How do you cover a surface where oily side chains sit beside charged and polar ones? Burying the first kind is usually rewarding, while burying the second without a partner is costly. That is the problem posed by this site on a NifU family protein from Spirochaetales.

The target: MADNIEKSVIDAINAIRPALQNDGGDIEFINYDAESKNAHVKLVGACAGCPMSQLTLTNGVQRYIRETVDPEITVINDNQI

The starting design, a helical minibinder of 89 residues: SPSKKDLKKLKEIREEEIEIINEVLKEIEELGDLYKEIKKALKKAIRELKKDPKKAEVVGIKAFFALSSYSDEYARKMLKLILEAAKLQ

Predicted structure:
């Protein structure tokens, strides 16, 4: 059960990666904590002057995962911890 | 690969994606340069969405992220269309 949620989060992230890679970035799955429902990621390759900020990208990833996996999941960008 | 019926539905979904983008472009045109980079991204997305409905998933997701910078509601509408299109592919 918990393993299915983590796999679904990983799958959602993998669906997003081509869009980020097309813009010169990427996203890495770090960890999913089932107790907190926190999904930790790291945005990589983002550039200064990118059309979207890392906060905007993190919020978009969260929206994608909440719609495709679980509406209670929070995405945490480990670059900003 | 999609059937003829699925391809017709996919084209309709891509047109709905374009309509959402056009509504946002109309709104941000009145805001001057505040959303200049989002405007550029959305205009590019329209051109790419018109090319090949079967190869537009990456472009759709990029448009979703650009819309997320402007409006949660438009971003949510766009995402639902993207996910609907994915079921046909």
């Amino acid at each position: 059960m918990a393993d299915n949620i983590e796999k679904s989060v990983i799958d959602a992230i993998n669906a997003i990666r081509p869009a980020l890679q097309n813009d010169g970035g990427d996203i890495e799955f770090i960890n999913y904590d089932a107790e907190s429902k926190n999904a930790h990621v790291k945005l990589v390759g983002a550039c200064a002057g990118c059309p979207m900020s890392q906060l905007t990208l993190t919020n978009g990833v969260q929206r994608y995962i909440r719609e495709t996996v679980d509406p209670e999941i929070t995405v945490i960008n480990d670059n900003q911890i | 690969s999609p059937s003829k019926k699925d391809l017709k539905k996919l084209k309709e979904i891509r047109e709905e994606e374009i309509e959402i983008i056009n509504e946002v472009l109309k709104e941000i045109e009145e805001l001057g340069d505040l959303y200049k980079e989002i405007k550029k991204a959305l205009k590019k997305a329209i051109r790419e969405l018109k090319k090949d409905p079967k190869k537009a998933e990456v472009v759709g997701i990029k448009a979703f992220f650009a819309l997320s910078s402007y409006s949660d509601e438009y971003a949510r509408k766009m995402l639902k269309l993207i996910l609907e299109a994915a079921k046909l592919q």

Every structure and outcome here is computed, and none has been checked by experiment. Mutations are always in the binder, and each design is compared with the running best, initially the starting sequence.

Problem: S69 in helix 3 brushes target M52 and T56, and K80 in helix 4 brushes target E67. Does S69→P + K80→H compromise binding?

Solution: No, predicted binding roughly matches the running best, which stays. P69 packs against T56, H80 hydrogen-bonds to E67, and binder R76 also reaches E67. These contacts bring no clear gain.

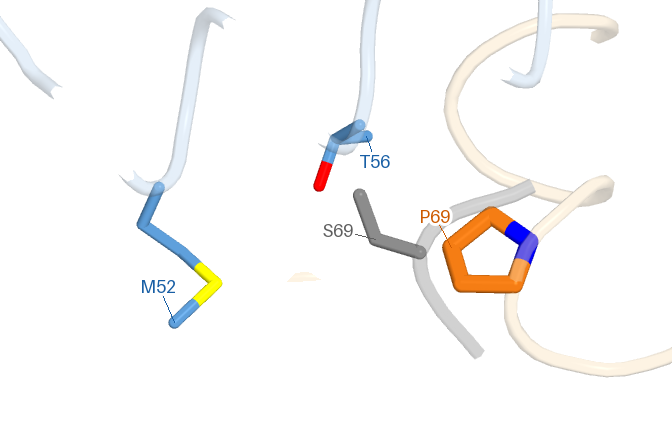
S69→P near target M52 and T56, with the old side chain gray, the new one orange and target residues blue. In every panel, a dashed line is a polar contact in that particular model; the description keeps to bonds found in a majority of the models.

Problem: E37 in helix 2 rests on target P51, and F64 in helix 3 on target G60, R63 and Y64. How does E37→D + F64→P alter recognition?

Solution: Predicted recognition worsens sharply, with no reliable pose. Proline removes an aromatic surface and may kink the helix, while aspartate shortens the reach of position 37. Either could matter.

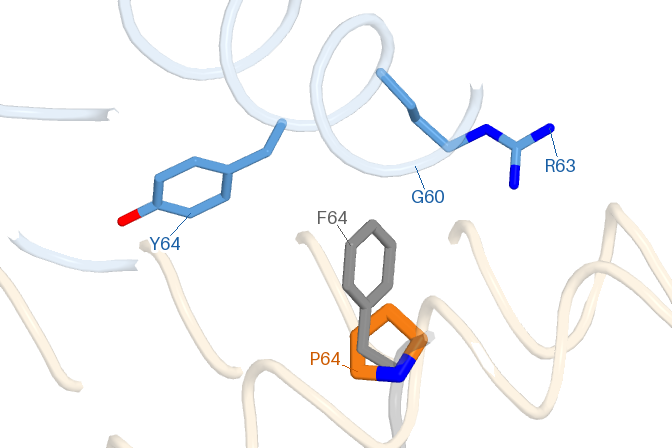
F64→P beside target G60, R63 and Y64.

Problem: At those same positions, does E37→R + F64→H favour or disfavour binding?

Solution: It strongly disfavours predicted binding, again leaving no trustworthy pose. Histidine keeps a ring but is more polar, and arginine reverses a charge. Their effects cannot be separated.

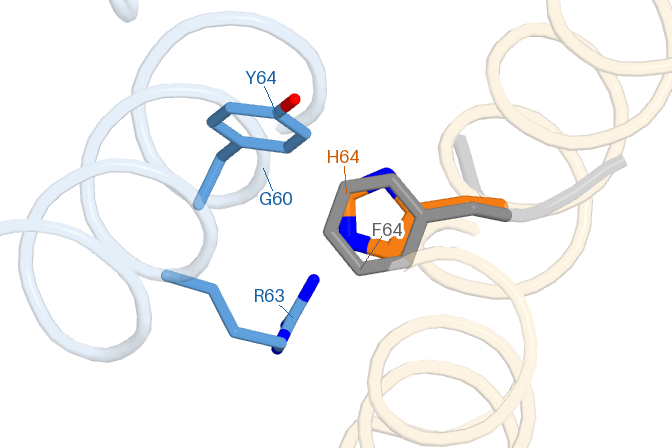
F64→H with target G60, R63 and Y64.

Problem: K62 in helix 3 touches target A19, hydrogen-bonds to N22 and forms a salt bridge with D23. L83 in helix 4 lies against target Y64 and T68. Say whether K62→P + L83→R hurts or helps.

Solution: It hurts predicted binding. P62 keeps only A19, R83 just grazes E67 and T68, and binder F64 leaves G60. Binder E37 gains contacts with M52, S53 and T56, but these apparently cannot offset the lost packing or a proline's strain on the helix.

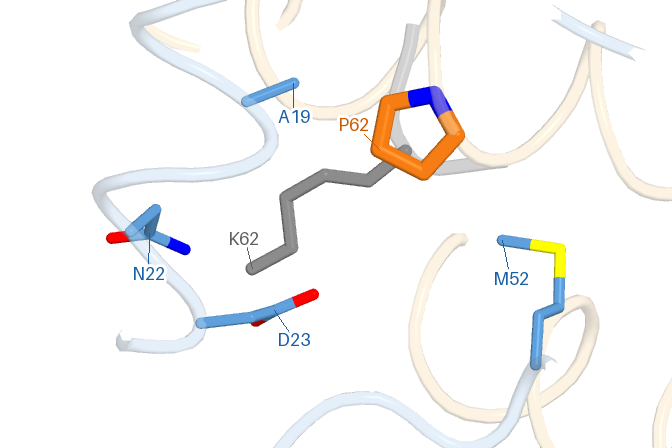
K62→P with target A19, N22, D23 and M52.

Problem: K62 pairs with target D23, while F65 in helix 3 nestles among target I16, M52, L57, G60 and V61. Is the interaction likely to be reinforced by K62→E + F65→L?

Solution: No, it is predicted to stay about as it is. E62 keeps A19 and the N22 hydrogen bond but loses the salt bridge, and L65 packs only against G60. Binder L83 gains E67 as V58 loses N22. The contacts do not explain this tolerance, though leucine is at least still hydrophobic.

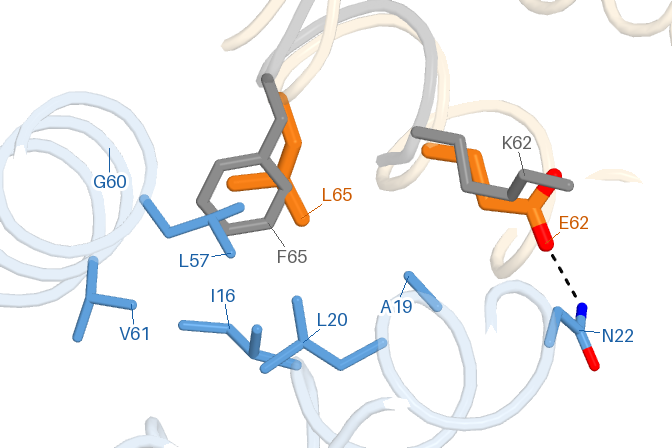
F65→L + K62→E among target I16, A19, L20, N22, L57, G60 and V61.

Problem: In helix 4, L79 covers target Y64 and E67, and L83 covers Y64 and T68. What consequence does L79→N + L83→Y have?

Solution: Predicted binding becomes far weaker, and no convincing pose emerges. A polar asparagine and a bulky tyrosine may be poor substitutes for the leucines around the target's Y64 ring.

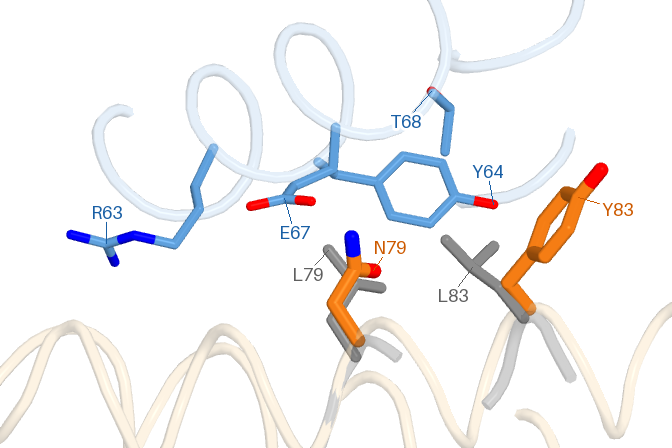
L79→N + L83→Y by target R63, Y64, E67 and T68.

Problem: In helix 3, S68 skims target G60 and R63, and S69 skims M52 and T56. Does S68→G + S69→E compromise binding?

Solution: No, it is a predicted improvement and becomes the running best. The G68 backbone hydrogen-bonds to R63 and E69 packs against T56, though binder D72 loses its packing on R63. Removing a side chain may let the arginine reach the backbone, but the mutations share the credit.

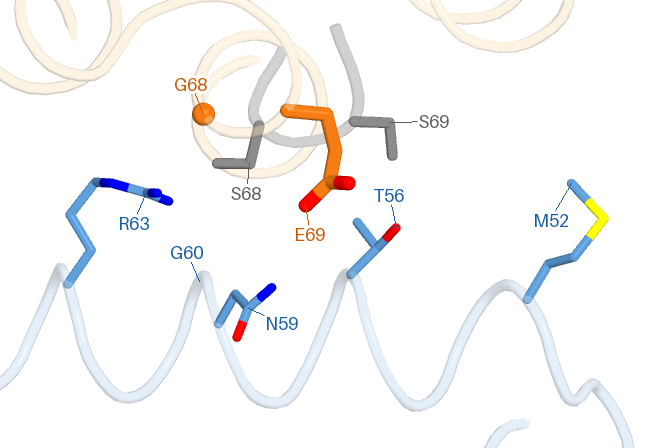
S69→E + S68→G facing target M52, T56, N59, G60 and R63.

Problem: F64 now rests on target R63 and Y64, and A75 in helix 4 lightly touches R63. How does F64→Y + A75→V alter recognition?

Solution: Predicted recognition worsens. The new tyrosine hydrogen-bonds to the backbone of target G60 and Y64, and V75 packs against R63. But binder G68 loses its bond to R63, and binder R76 its salt bridge with E67. Extra bulk around R63 plausibly displaces more useful interactions.

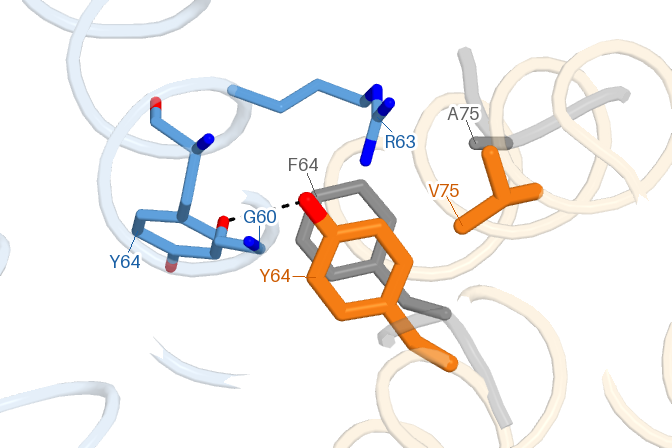
F64→Y + A75→V around target G60, R63 and Y64.

Problem: Neither K4 in helix 1 nor K55 in a loop makes steady contact with the target. Does K4→P + K55→M favour or disfavour binding?

Solution: It favours predicted binding, and both mutations join G68 and E69 in the running best. P4 stays off the target and M55 merely grazes N22, so direct contacts hardly explain the gain. An effect on the binder's own fold is possible.

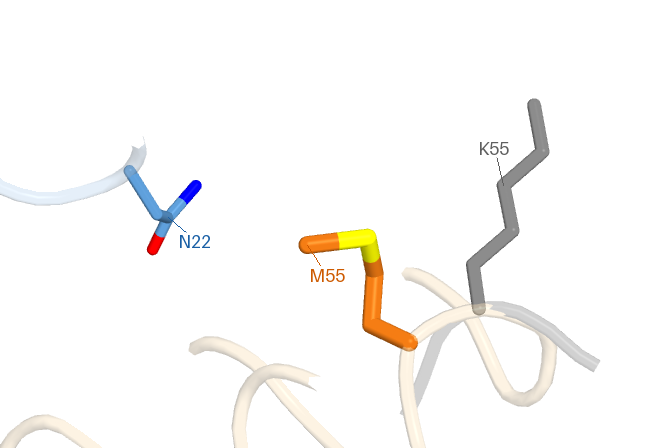
K55→M near target N22.

Problem: F65 sits among target I16, M52, L57, G60 and V61, while L83 now only brushes Y64. Say whether F65→Y + L83→K hurts or helps.

Solution: It hurts in the model. Y65 loses I16 and V61, and K83 just reaches T68, although binder I61 picks up I16 and E37 picks up P51. The tyrosine hydroxyl may suit this oily patch poorly, but the lysine could contribute too.

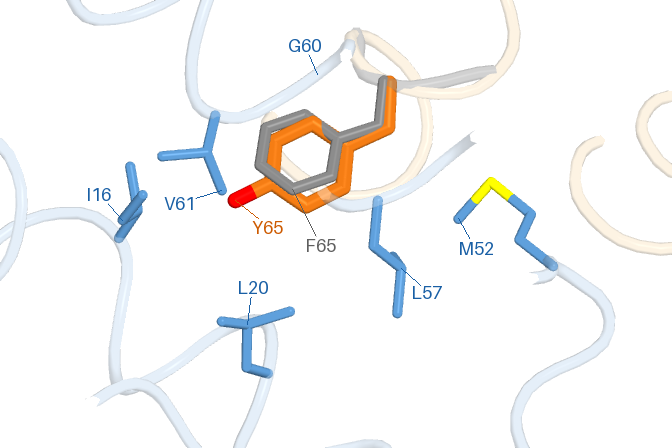
F65→Y among target I16, L20, M52, L57, G60 and V61.

Problem: A66 in helix 3 grazes target M52, and the G68 backbone bonds to target R63. Is the interaction likely to be reinforced by A66→S + G68→P?

Solution: No, it is predicted to be badly undermined. P68 keeps the backbone bond, but S66 has no steady contact, and binder E69 trades T56 for a backbone bond to R63. Proline may distort the helix and shift its fit.

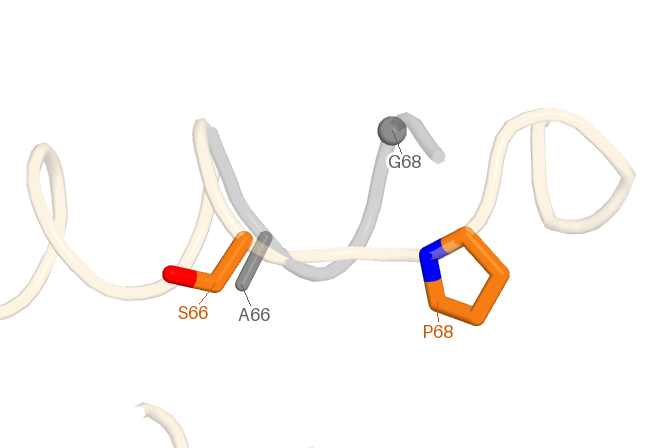
G68→P + A66→S, with the old binder laid onto the new pose and no target residue close enough to draw.

Problem: F65 occupies the target's hydrophobic patch, and E69 packs against target T56 and hydrogen-bonds to N59. What consequence does F65→A + E69→L have?

Solution: Predicted binding becomes much weaker, without a dependable pose. Alanine probably leaves the patch unfilled, and leucine's side chain cannot bond to N59.

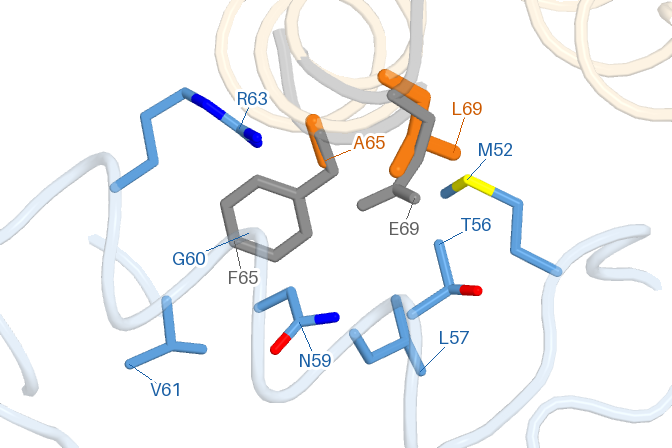
F65→A + E69→L with target M52, T56, L57, N59, G60, V61 and R63.

Problem: E37 now touches target M52 and hydrogen-bonds to T56 and the S53 backbone, while E69 engages T56 and N59. Does E37→R + E69→R compromise binding?

Solution: Yes, severely in the prediction. R69 packs against and bonds to T56 but loses N59, and R37 only skims M52. Arginine's side chain donates hydrogen bonds, so it probably cannot replace an accepting glutamate at 37.

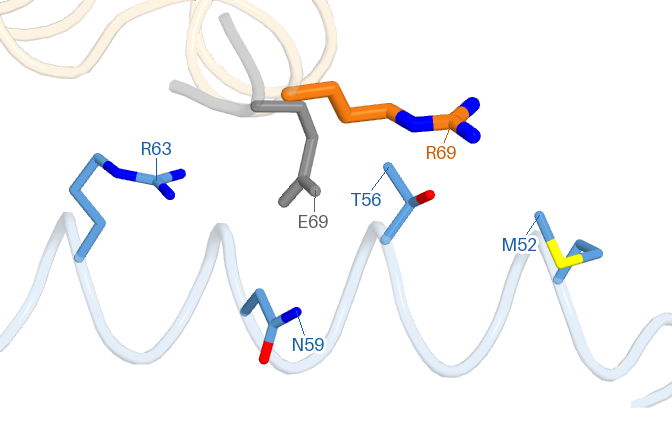
E69→R beside target M52, T56, N59 and R63.

Problem: E37 bonds to target S53 and T56, and L79 lies against target Y64, E67 and T68. How does E37→L + L79→F alter recognition?

Solution: Predicted recognition worsens greatly. F79 keeps the same partners, but L37 has no steady contact and binder F65 loses M52. Losing the glutamate's hydrogen bonds is a plausible cause, as is the larger ring at 79.

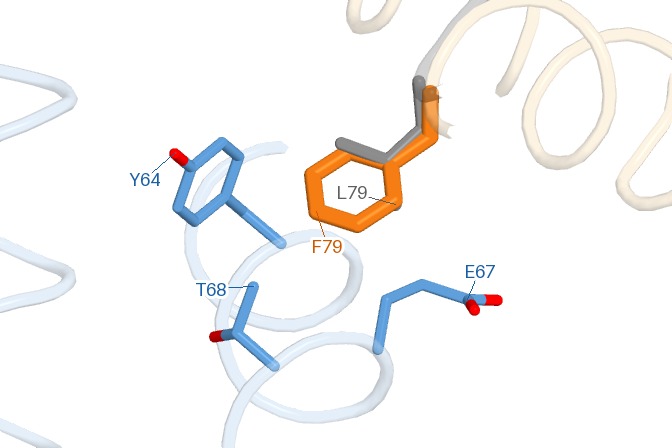
L79→F against target Y64, E67 and T68.

Problem: F65 fills the oily patch, and G68 bonds to target R63 through its backbone. Does F65→N + G68→D favour or disfavour binding?

Solution: It heavily disfavours predicted binding, and no credible pose remains. Asparagine brings a polar group to a hydrophobic surface, and aspartate may crowd the space glycine leaves open.

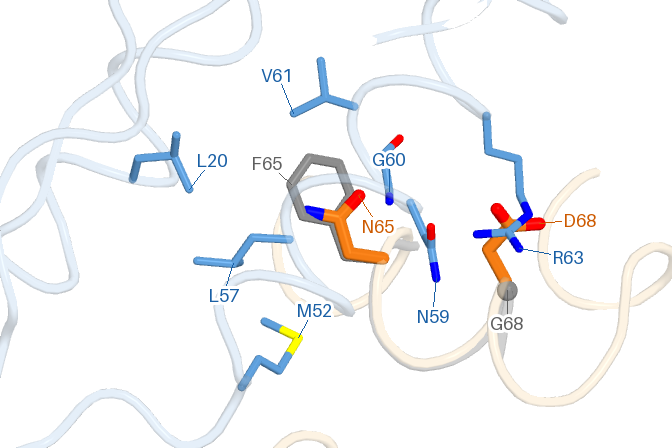
F65→N + G68→D laid onto the earlier pose, with target L20, M52, L57, N59, G60, V61 and R63.

Problem: E69 engages target T56 and N59, while K87 in helix 4 has no steady target contact. Say whether E69→S + K87→A hurts or helps.

Solution: Neither, in the model, so the running best stays. S69 only brushes T56 and R63, A87 stays clear, and binder I61 gains Y64. The N59 bond looks dispensable, hinting that G68 mattered more in the earlier paired gain.

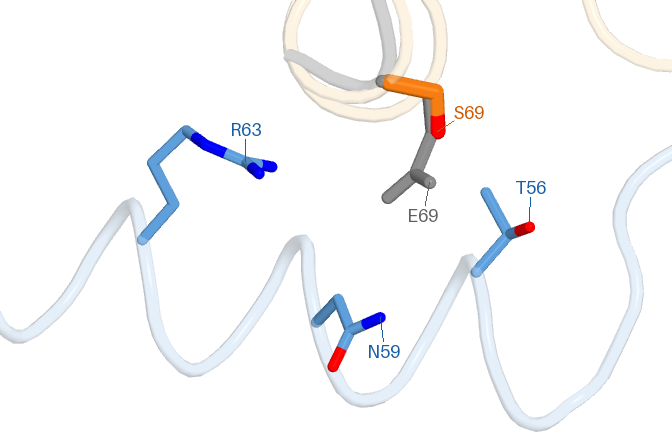
E69→S near target T56, N59 and R63.

Problem: G68 bonds to target R63, and E69 to target N59. Is the interaction likely to be reinforced by G68→E + E69→N?

Solution: No, it is predicted to be undermined. E68 packs against G60 and R63 and forms a salt bridge with the latter, and N69 bonds to T56. Yet the backbone bond disappears, binder F65 loses M52, and R76 loses E67. A side chain at 68 may disturb the surrounding fit.

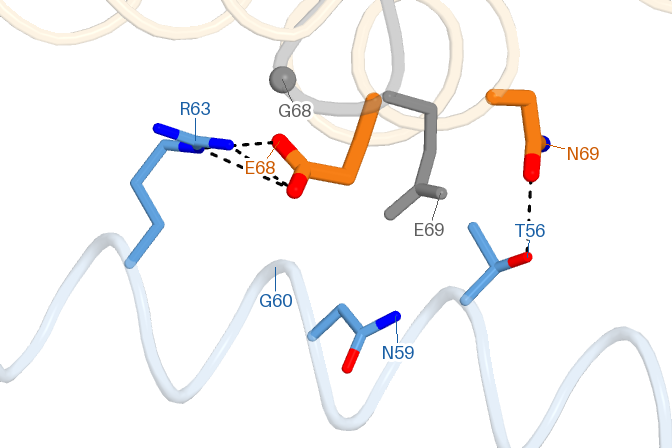
G68→E + E69→N with target T56, N59, G60 and R63.

Problem: I61 in helix 3 rests on target A19, and L79 on target Y64, E67 and T68. What consequence does I61→T + L79→F have?

Solution: Predicted binding becomes far weaker. Both new residues keep the old partners, so the contacts offer no explanation. Threonine is less hydrophobic, and F79 has appeared in another large loss, but neither is tested alone.

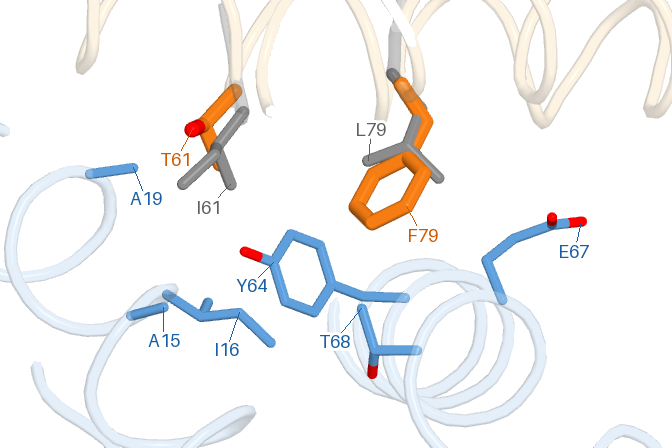
L79→F + I61→T with target A15, I16, A19, Y64, E67 and T68.

The overall best carries K4→P + K55→M + S68→G + S69→E, and its predicted binding is far better than the start's, with a confidently modelled interface.

The final sequence: SPSPKDLKKLKEIREEEIEIINEVLKEIEELGDLYKEIKKALKKAIRELKKDPKMAEVVGIKAFFALGEYSDEYARKMLKLILEAAKLQ

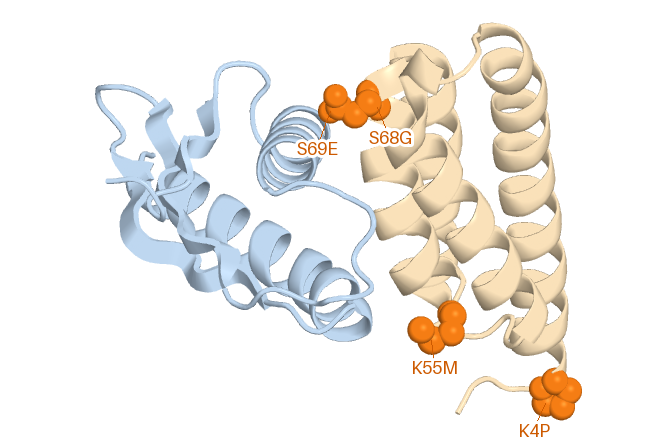
The final complex, with the target pale blue, the binder pale orange and side chains that differ from the start as orange spheres.

So what does this target want? Mutations came in pairs, so each preference is an inference. The predictions favour a hydrophobic core: phenylalanine at binder 65 against target I16, M52, L57 and V61 (leucine was tolerated), F64 against target R63 and Y64, I61 on target A19, and L79 over target Y64, E67 and T68.

Around that core, they favour glycine at binder 68, whose backbone meets target R63, and glutamate at 37 to bond with target S53 and T56. Binder D72 and R76 supply opposite charges to target R63 and E67. Binder 62 and 69 look more forgiving, and P4 and M55 are worth keeping together, though their benefit is unexplained.

The predictions argue against proline at binder 62, 64 or 68, tiny or polar residues at 65, replacing E37 or L79, and added bulk around target R63. A new hydrogen bond or salt bridge is worth having only if the neighbouring contacts survive it.